Antibody design against a bacterial glutaredoxin family protein

Target sequence: MKSKVTIYSRHGCHLCDVMKDQVVQIQSDLQFTIEIIYIDKNIELEEKYGEQVPVIMIDGDIHDFFKLNETRFRKALTS

Starting antibody Fv: VH: QVQLVQSGAEVKKPGSSVKVSCKASGYTFTSHNINWVRQAPGQGLEWMGWINPDLGLTYYNPKFKGRVTITADKSTSTAYMELSSLRSEDTAVYYCARLSFYIGLDYWGQGTTVTVSS VL: DIVMTQSPDSLAVSLGERATINCRSSQSYVYSDGIHRLEWYQQKPGQPPKLLIYKASNRYSGVPDRFSGSGSGTDFTLTISSLQAEDVAVYYCFHRYQRSYTFGGGTKVEIK

A model of the two together, with the target as the first chain:
């Protein structure tokens, strides 16, 4: 089964854009789905994630935030 | 009513560690980050780091270079800040404060005085 | 990292007169919403800081109308329109944006 990668993001967030681009590039090598969740103007999501974005999850488990360690990310996706 | 209650004053020797507690009440502990801020005598406020108790994430001021460890115990609604390899310049009042994303540091603990002396 | 510079370091103002405190950031950091996460805190001797102003210009609950915040970009101002005796304190600006969490150096306000 393909892993599901979720990124909590917001618009106008440089680190969010960098992480999204990095994950898309890795997707050329590895099979997984990407879901981007924008927290903008959502009170509950902004309170929970607003100080931490971007937050990346693999199959619902938190993996990394602010910056993505590519080696650790690839290892987590290859079992 | 939201309240942050910190542990009592500490006197420490250089090279040792201190761990300050911050017990939260009056709100859902996991709904807000807890920040730590210190203030040396006669000096300004210095941000040390935060914890997101829900996600288990921490972020630290690079100035402290791994000497600070912030933890949380969800079962007791308590955050902790541990500062290691203490020096005389770490003598300060240490505050915990709750962060509301839309607002700011809206509730503060009473402060914990840490004195580092030989 | 962002640097926050407050001026003046200290300020003596007569009762009932206007006090003006400035805060300048080294860079302008906002998300696409355009909102500056810039706050002002008041600290009286022996007390923890108290939040006065958030989002650069919004008064926090219970803060008297004589306190106002303004500014955008890199330049921010706290104004006390009619100084009262209980306003003697040190005032700090605070900026937060992702990995940058920085207090200004503080401004001590005294009665002249």
């Amino acid at each position: 089964m393909k892993s599901k990668v979720t990124i909590y993001s917001r618009h106008g967030c440089h680190l969010c854009d960098v992480m999204k681009d990095q994950v898309v590039q890795i997707q050329s090598d590895l099979q997984f789905t990407i879901e981007i969740i924008y927290i903008d103007k959502n009170i509950e999501l902004e309170e929970k994630y607003g100080e931490q974005v971007p937050v990346i999850m693999i199959d619902g488990d938190i993996h990394d935030f602010f910056k993505l360690n590519e080696t650790r990310f690839r290892k987590a996706l290859t079992s | 009513q939201v309240q942050l209650v910190q542990s009592g004053a500490e006197v420490k020797k250089p090279g040792s560690s201190v761990k300050v507690s911050c017990k939260a009440s009056g709100y859902t502990f996991t709904s807000h980050n807890i920040n730590w801020v210190r203030q040396a005598p006669g000096q300004g406020l210095e941000w040390m780091g935060w914890i997101n108790p829900d996600l288990g994430l921490t972020y630290y001021n690079p100035k402290f270079k791994g000497r600070v460890t912030i933890t949380a115990d969800k079962s007791t609604s308590t955050a902790y800040m541990e500062l290691s390899s203490l020096r005389s310049e770490d003598t300060a009042v240490y505050y915990c404060a709750r962060l509301s994303f839309y607002i700011g540091l809206d509730y503060w603990g009473q402060g914990t005085t840490v004195t580092v002396s030989s | 990292d962002i640097v926050m510079t407050q001026s003046p370091d200290s300020l003596a103002v007569s009762l009932g007169e206007r006090a003006t405190i400035n805060c300048r950031s080294s860079q302008s950091y906002v998300y696409s919403d355009g909102i500056h996460r810039l706050e002002w805190y008041q600290q009286k001797p022996g007390q923890p800081p108290k939040l006065l102003i958030y989002k650069a210009s919004n008064r926090y609950s219970g803060v008297p109308d004589r306190f106002s915040g303004s500014g955008s970009g890199t330049d921010f101002t706290l104004t006390i329109s009619s100084l009262q005796a209980e306003d003697v304190a040190v005032y700090y600006c605070f900026h937060r944006y992702q990995r940058s969490y920085t207090f200004g150096g503080g401004t001590k306000v005294e009665i002249k």

The site spans the target's Arg10 to Leu15, an acidic stretch from Glu46 to Glu51, neighbouring Gln52, and a hydrophobic patch of Ile62, Phe65 and Phe66. Binder residues carry H: or L: for the heavy or light chain, numbered sequentially along each; target residues have no prefix. All structures and binding outcomes here are computed, and none is measured in the lab.

Round 1 combines H:p.His32Arg in CDR-H1 with H:p.Thr58Glu in CDR-H2. The histidine hydrogen-bonds to Glu47, and the threonine grazes Phe65. Introduced into the binder, the pair improves predicted affinity and becomes the running best. H:Arg32 forms a salt bridge with Glu47, while H:Glu58 stays peripheral. Charge pairing may help, but neither change is tested alone.

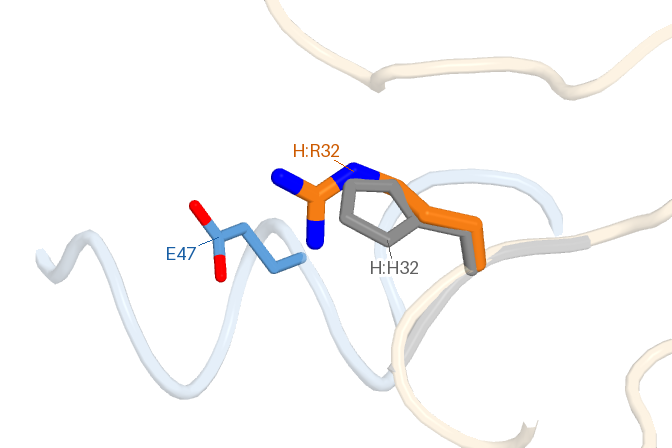
H:p.His32Arg beside Glu47, with the old side chain gray, the new one orange and the target blue. In every panel, a dashed line is a polar contact in that particular model; the discussion ignores those that don't recur across predictions.

Round 2 tries H:p.Leu57Arg and L:p.Tyr31Arg. The leucine lies against Gln52 and Phe65, the CDR-L1 tyrosine against Arg10 and Cys13. Together the changes strongly disfavor modelled binding and are dropped. The complex cannot be placed reliably, so new contacts are unknown. Positive charge may suit neither the hydrophobic patch nor the vicinity of Arg10.

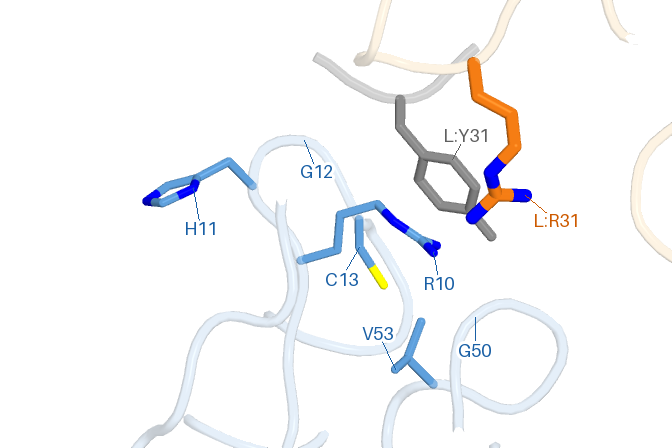
L:p.Tyr31Arg with Arg10, His11, Gly12 and Cys13.

Round 3 makes L:p.Arg99Glu in CDR-L3, where the arginine touches Leu15 and Phe66 and sits near Lys67. The variant looks like a better binder in the prediction and is kept. The glutamate retains only the Phe66 contact, and salt bridges to Glu47 and Arg10 lapse elsewhere. Relief of repulsion from Lys67 is the likely benefit.

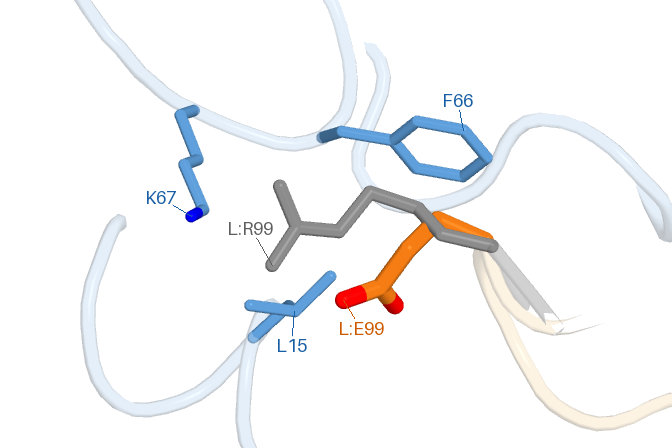
L:p.Arg99Glu with Leu15, Phe66 and Lys67.

Round 4 pairs H:p.Leu55Trp with H:p.Leu57Ile. H:Leu55 touches Lys48, Tyr49 and Ile62, and H:Leu57 touches Gln52 and Phe65. The pair leaves the predicted hold on the target much looser and is discarded. The tryptophan additionally reaches Val55, the isoleucine misses Gln52, and light-chain hydrogen bonds to Gly12 disappear. The bulky indole may shift the binder, though this round cannot separate the changes.

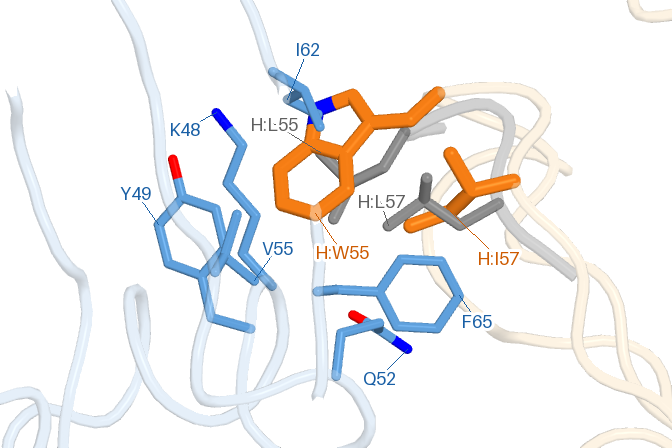
H:p.Leu55Trp and H:p.Leu57Ile with Lys48, Tyr49, Gln52, Val55, Ile62 and Phe65.

Round 5 brings H:p.Tyr102Leu, L:p.Arg37Tyr and L:p.Tyr101Lys. H:Tyr102 in CDR-H3 has no stable contact by now, L:Arg37 sits near the like-charged Arg10, and L:Tyr101 hydrogen-bonds to Glu51. Predicted affinity improves, and all three carry forward. H:Leu102 settles against Ile43, Glu46 and Glu47, with a backbone hydrogen bond to Glu47. L:Tyr37 removes a positive charge near Arg10, and L:Lys101 forms a salt bridge with Glu51. Better packing and better charge matching could both contribute.

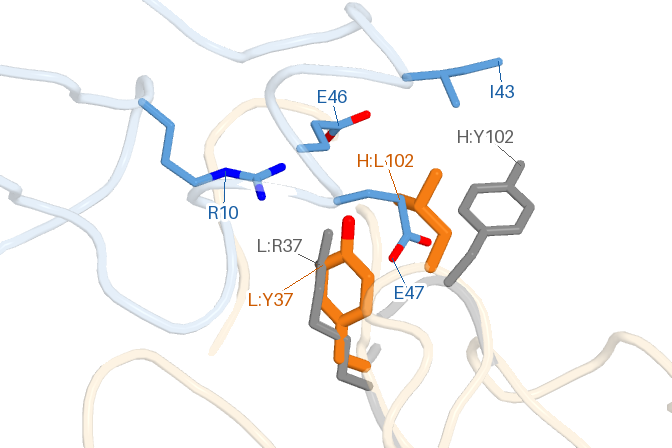
H:p.Tyr102Leu and L:p.Arg37Tyr with Arg10, Ile43, Glu46 and Glu47.

Round 6 tests H:p.Leu99Phe, at a CDR-H3 residue resting against Glu51. The change has a neutral influence on modelled binding and is not kept. Phenylalanine meets the same glutamate, while contacts elsewhere come and go. The ring apparently fits without adding anything useful.

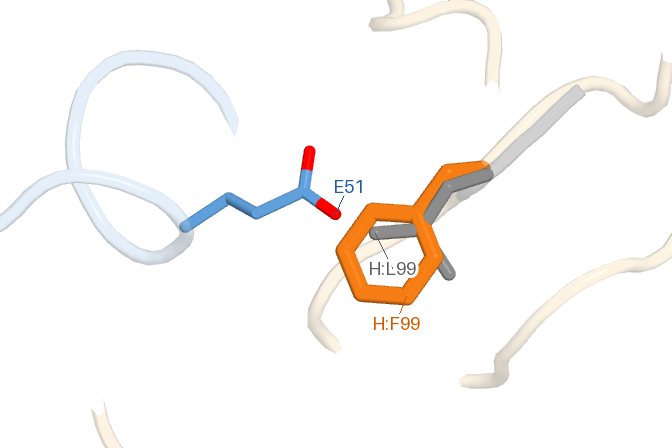
H:p.Leu99Phe beside Glu51.

Round 7 combines H:p.Tyr59Thr and H:p.Phe101Asn. The tyrosine touches Phe65 and Phe66, and the phenylalanine covers Glu46, Glu47, Gly50 and Glu51. The variant is predicted to bind worse than the running best and is set aside. Threonine keeps both partners. Asparagine hydrogen-bonds to the backbone of Glu46 and Glu47 but leaves Gly50, and H:Leu102 loses Ile43. Polar bonds may not repay the loss of aromatic surface at one or both positions.

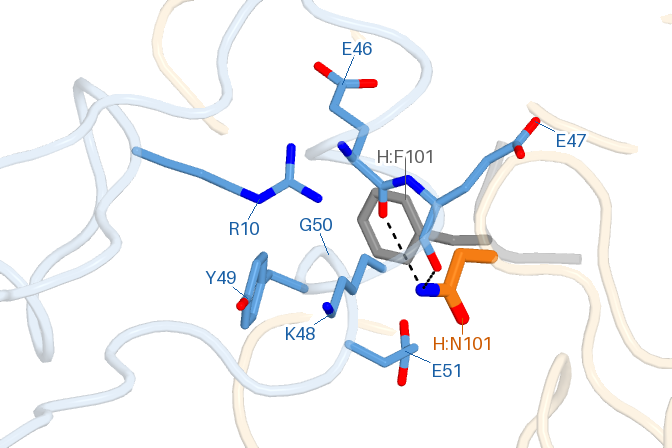
H:p.Phe101Asn with Glu46, Glu47, Gly50 and Glu51.

Round 8 makes H:p.Leu57Tyr, again replacing the leucine against Gln52 and Phe65. The computed hold becomes much looser, and the leucine stays. Tyrosine keeps Phe65 but trades Gln52 for Ile62, and L:Gln98 loses a hydrogen bond to His14. The ring is probably too large to sit as leucine does.

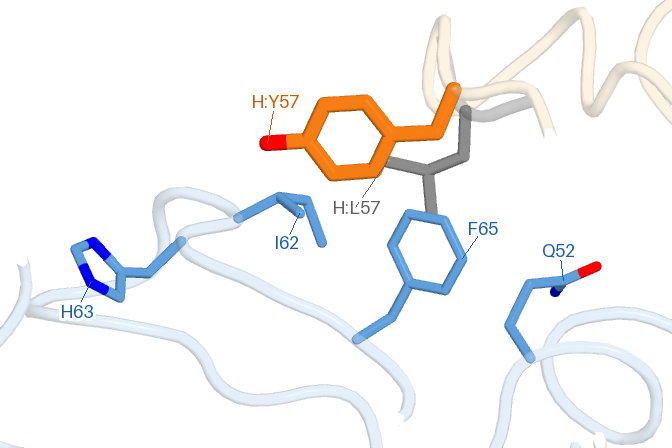
H:p.Leu57Tyr with Gln52, Ile62, His63 and Phe65.

Round 9 joins H:p.Leu55Asp to a repeat of H:p.Leu99Phe. H:Leu55 now touches Tyr49, Gln52 and Ile62, and H:Leu99 touches Glu51. Predicted affinity is conserved, and neither change is adopted. The aspartate hydrogen-bonds to Gln52 and retains Ile62, while phenylalanine still meets Glu51. Since H:p.Leu99Phe is neutral alone, position H:55 seems to tolerate a small polar residue.

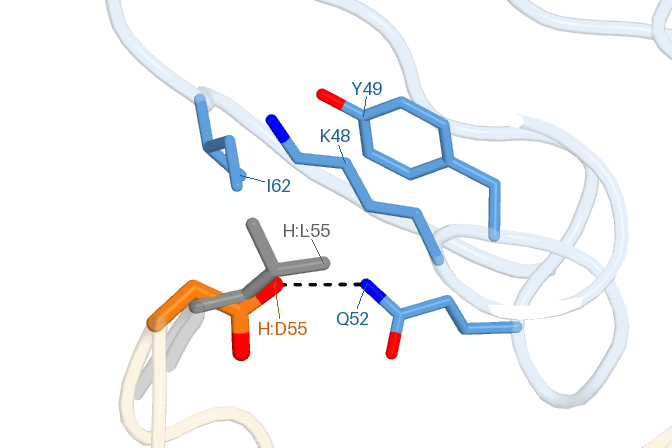
H:p.Leu55Asp with Lys48, Tyr49, Gln52 and Ile62.

Round 10 tries H:p.Trp50Arg and L:p.Tyr97Phe. The CDR-H2 tryptophan spans Glu51, Gln52, Phe65 and Phe66, and the tyrosine hydrogen-bonds to the Gly12 backbone. The pair strongly disfavors predicted binding and is dropped. Arginine gains a salt bridge to Glu51 and a hydrogen bond to Gln52 but abandons both phenylalanines, while L:Phe97 makes no lasting contact. Uncovering the aromatic patch is a plausible cost, though the lost hydroxyl may also matter.

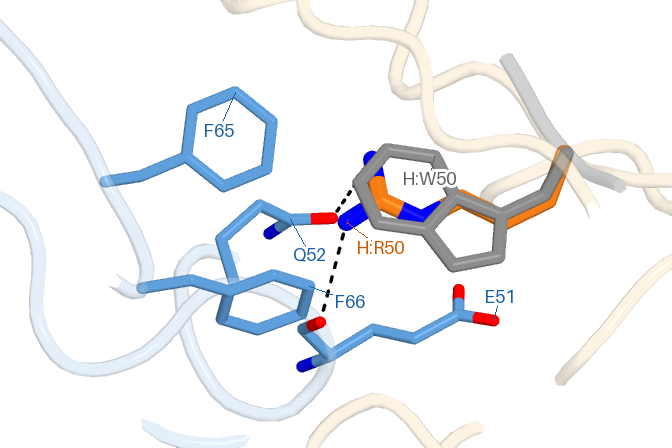
H:p.Trp50Arg with Glu51, Gln52, Phe65 and Phe66.

Round 11 pairs H:p.Arg32Tyr with L:p.Val30Ser. The arginine has a salt bridge to Glu47, and the valine brushes Gly12. In the model the variant looks neither better nor worse, so the running best stands. Both new residues only skim those partners, while H:Ser100 picks up a hydrogen bond to Glu47. The salt bridge thus appears replaceable.

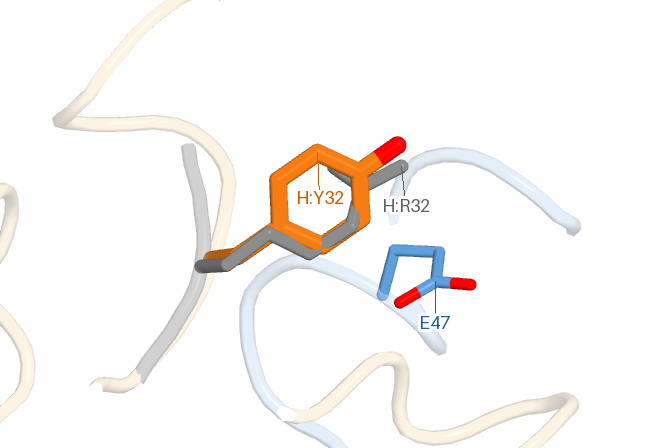
H:p.Arg32Tyr beside Glu47.

Round 12 returns to H:p.Leu57Ile, now with L:p.Ser32Arg. The leucine touches Gln52 and Phe65, and the serine lies against His11 and hydrogen-bonds to the backbone of His11 and Gly12. The predicted hold is tighter, and both changes are kept. Isoleucine preserves the leucine's partners, while arginine retains the His11 contacts and loses Gly12. These contacts do not explain the gain. Isoleucine being acceptable here does cast suspicion on the tryptophan in round 4.

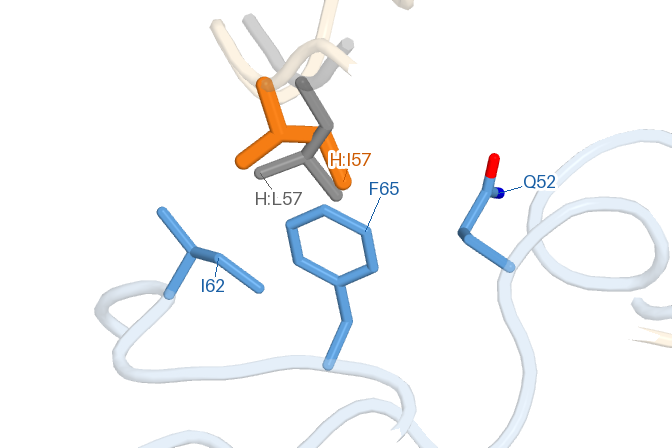
H:p.Leu57Ile with Gln52, Ile62 and Phe65.

Round 13 tests H:p.Leu102Phe, where leucine touches Ile43, Glu46 and Glu47. Predicted affinity is compromised, so leucine remains. Phenylalanine keeps Ile43 and Glu46 but loses Glu47, including the backbone hydrogen bond. Like the original tyrosine, it may be too bulky to let the loop lie close.

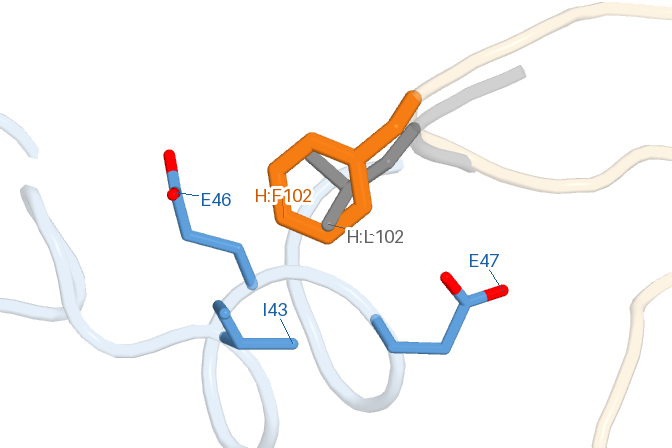
H:p.Leu102Phe with Ile43, Glu46 and Glu47.

Round 14 combines H:p.Asn33Arg and L:p.Asp33Asn. H:Asn33 hydrogen-bonds to Glu51 and Gln52, and L:Asp33 forms a salt bridge with Arg10 while lying near Glu46. The changes strongly disfavor computed binding and are discarded. The arginine gives up those hydrogen bonds for a salt bridge with Glu47, L:Asn33 has no consistent partner, and CDR-H3 loses contacts with Ile43 and Glu46. Either lost polar anchor could be responsible.

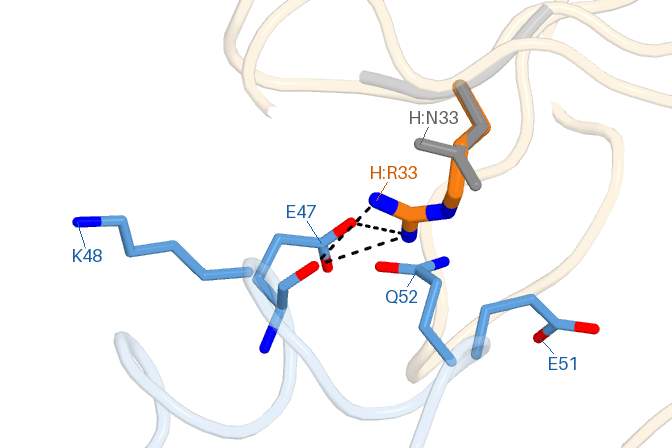
H:p.Asn33Arg with Glu47, Lys48, Glu51 and Gln52.

Round 15 makes H:p.Phe101Tyr, at the ring covering Glu46, Glu47, Gly50 and Glu51. The variant is predicted to bind about as well as the running best and is not adopted. The contacts are unchanged, suggesting that the ring does the work and the hydroxyl adds little.

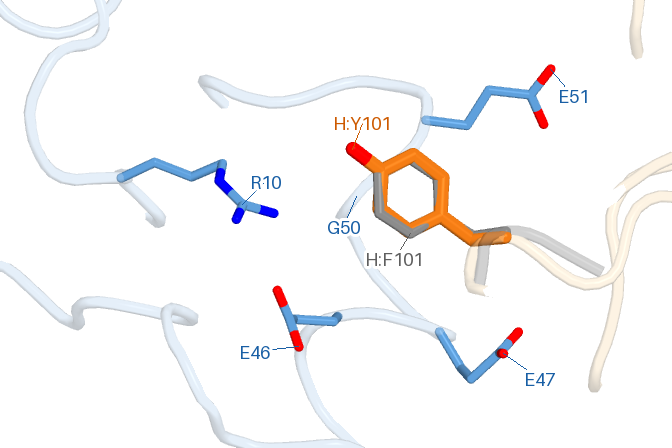
H:p.Phe101Tyr with Arg10, Glu46, Glu47, Gly50 and Glu51.

The best design overall comes from round 12. It carries H:Arg32, H:Ile57, H:Glu58, H:Leu102, L:Arg32, L:Tyr37, L:Glu99 and L:Lys101, and is predicted to bind far better than the start, with a confidently modelled interface.

Final sequence: VH: QVQLVQSGAEVKKPGSSVKVSCKASGYTFTSRNINWVRQAPGQGLEWMGWINPDLGIEYYNPKFKGRVTITADKSTSTAYMELSSLRSEDTAVYYCARLSFLIGLDYWGQGTTVTVSS VL: DIVMTQSPDSLAVSLGERATINCRSSQSYVYRDGIHYLEWYQQKPGQPPKLLIYKASNRYSGVPDRFSGSGSGTDFTLTISSLQAEDVAVYYCFHRYQESKTFGGGTKVEIK

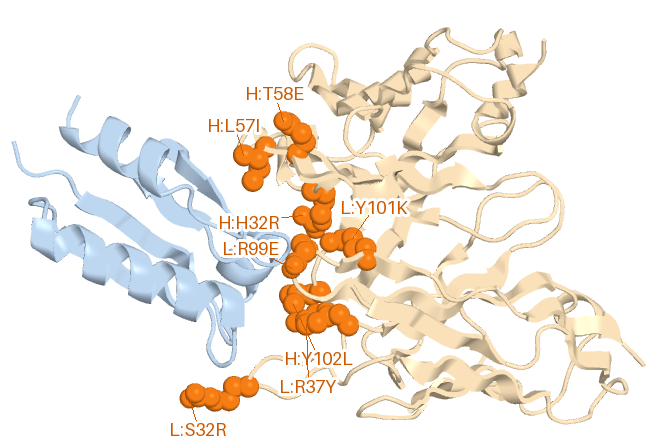
The final complex, with the target pale blue, the binder pale orange and side chains that differ from the start as orange spheres.

Against this target, the predictions favor aromatic cover from H:Trp50 and H:Tyr59 over Phe65 and Phe66, with leucine or isoleucine at H:57. Along the acidic stretch they favor phenylalanine or tyrosine at H:101, leucine at H:102, and H:Asn33 and L:Lys101 as polar partners for Glu51. Near Arg10 they favor keeping L:Tyr31 and L:Asp33, and near Lys67, glutamate over arginine at L:99. Several of these preferences rest on combined changes, whereas the cost of tyrosine at H:57 and phenylalanine at H:102 is seen in isolation. H:32 and H:99 appear permissive, and H:55 accepts aspartate. The predictions argue against large rings at H:57, H:102 and probably H:55, and against trading established packing or hydrogen bonds for an arginine salt bridge simply because the surface is acidic.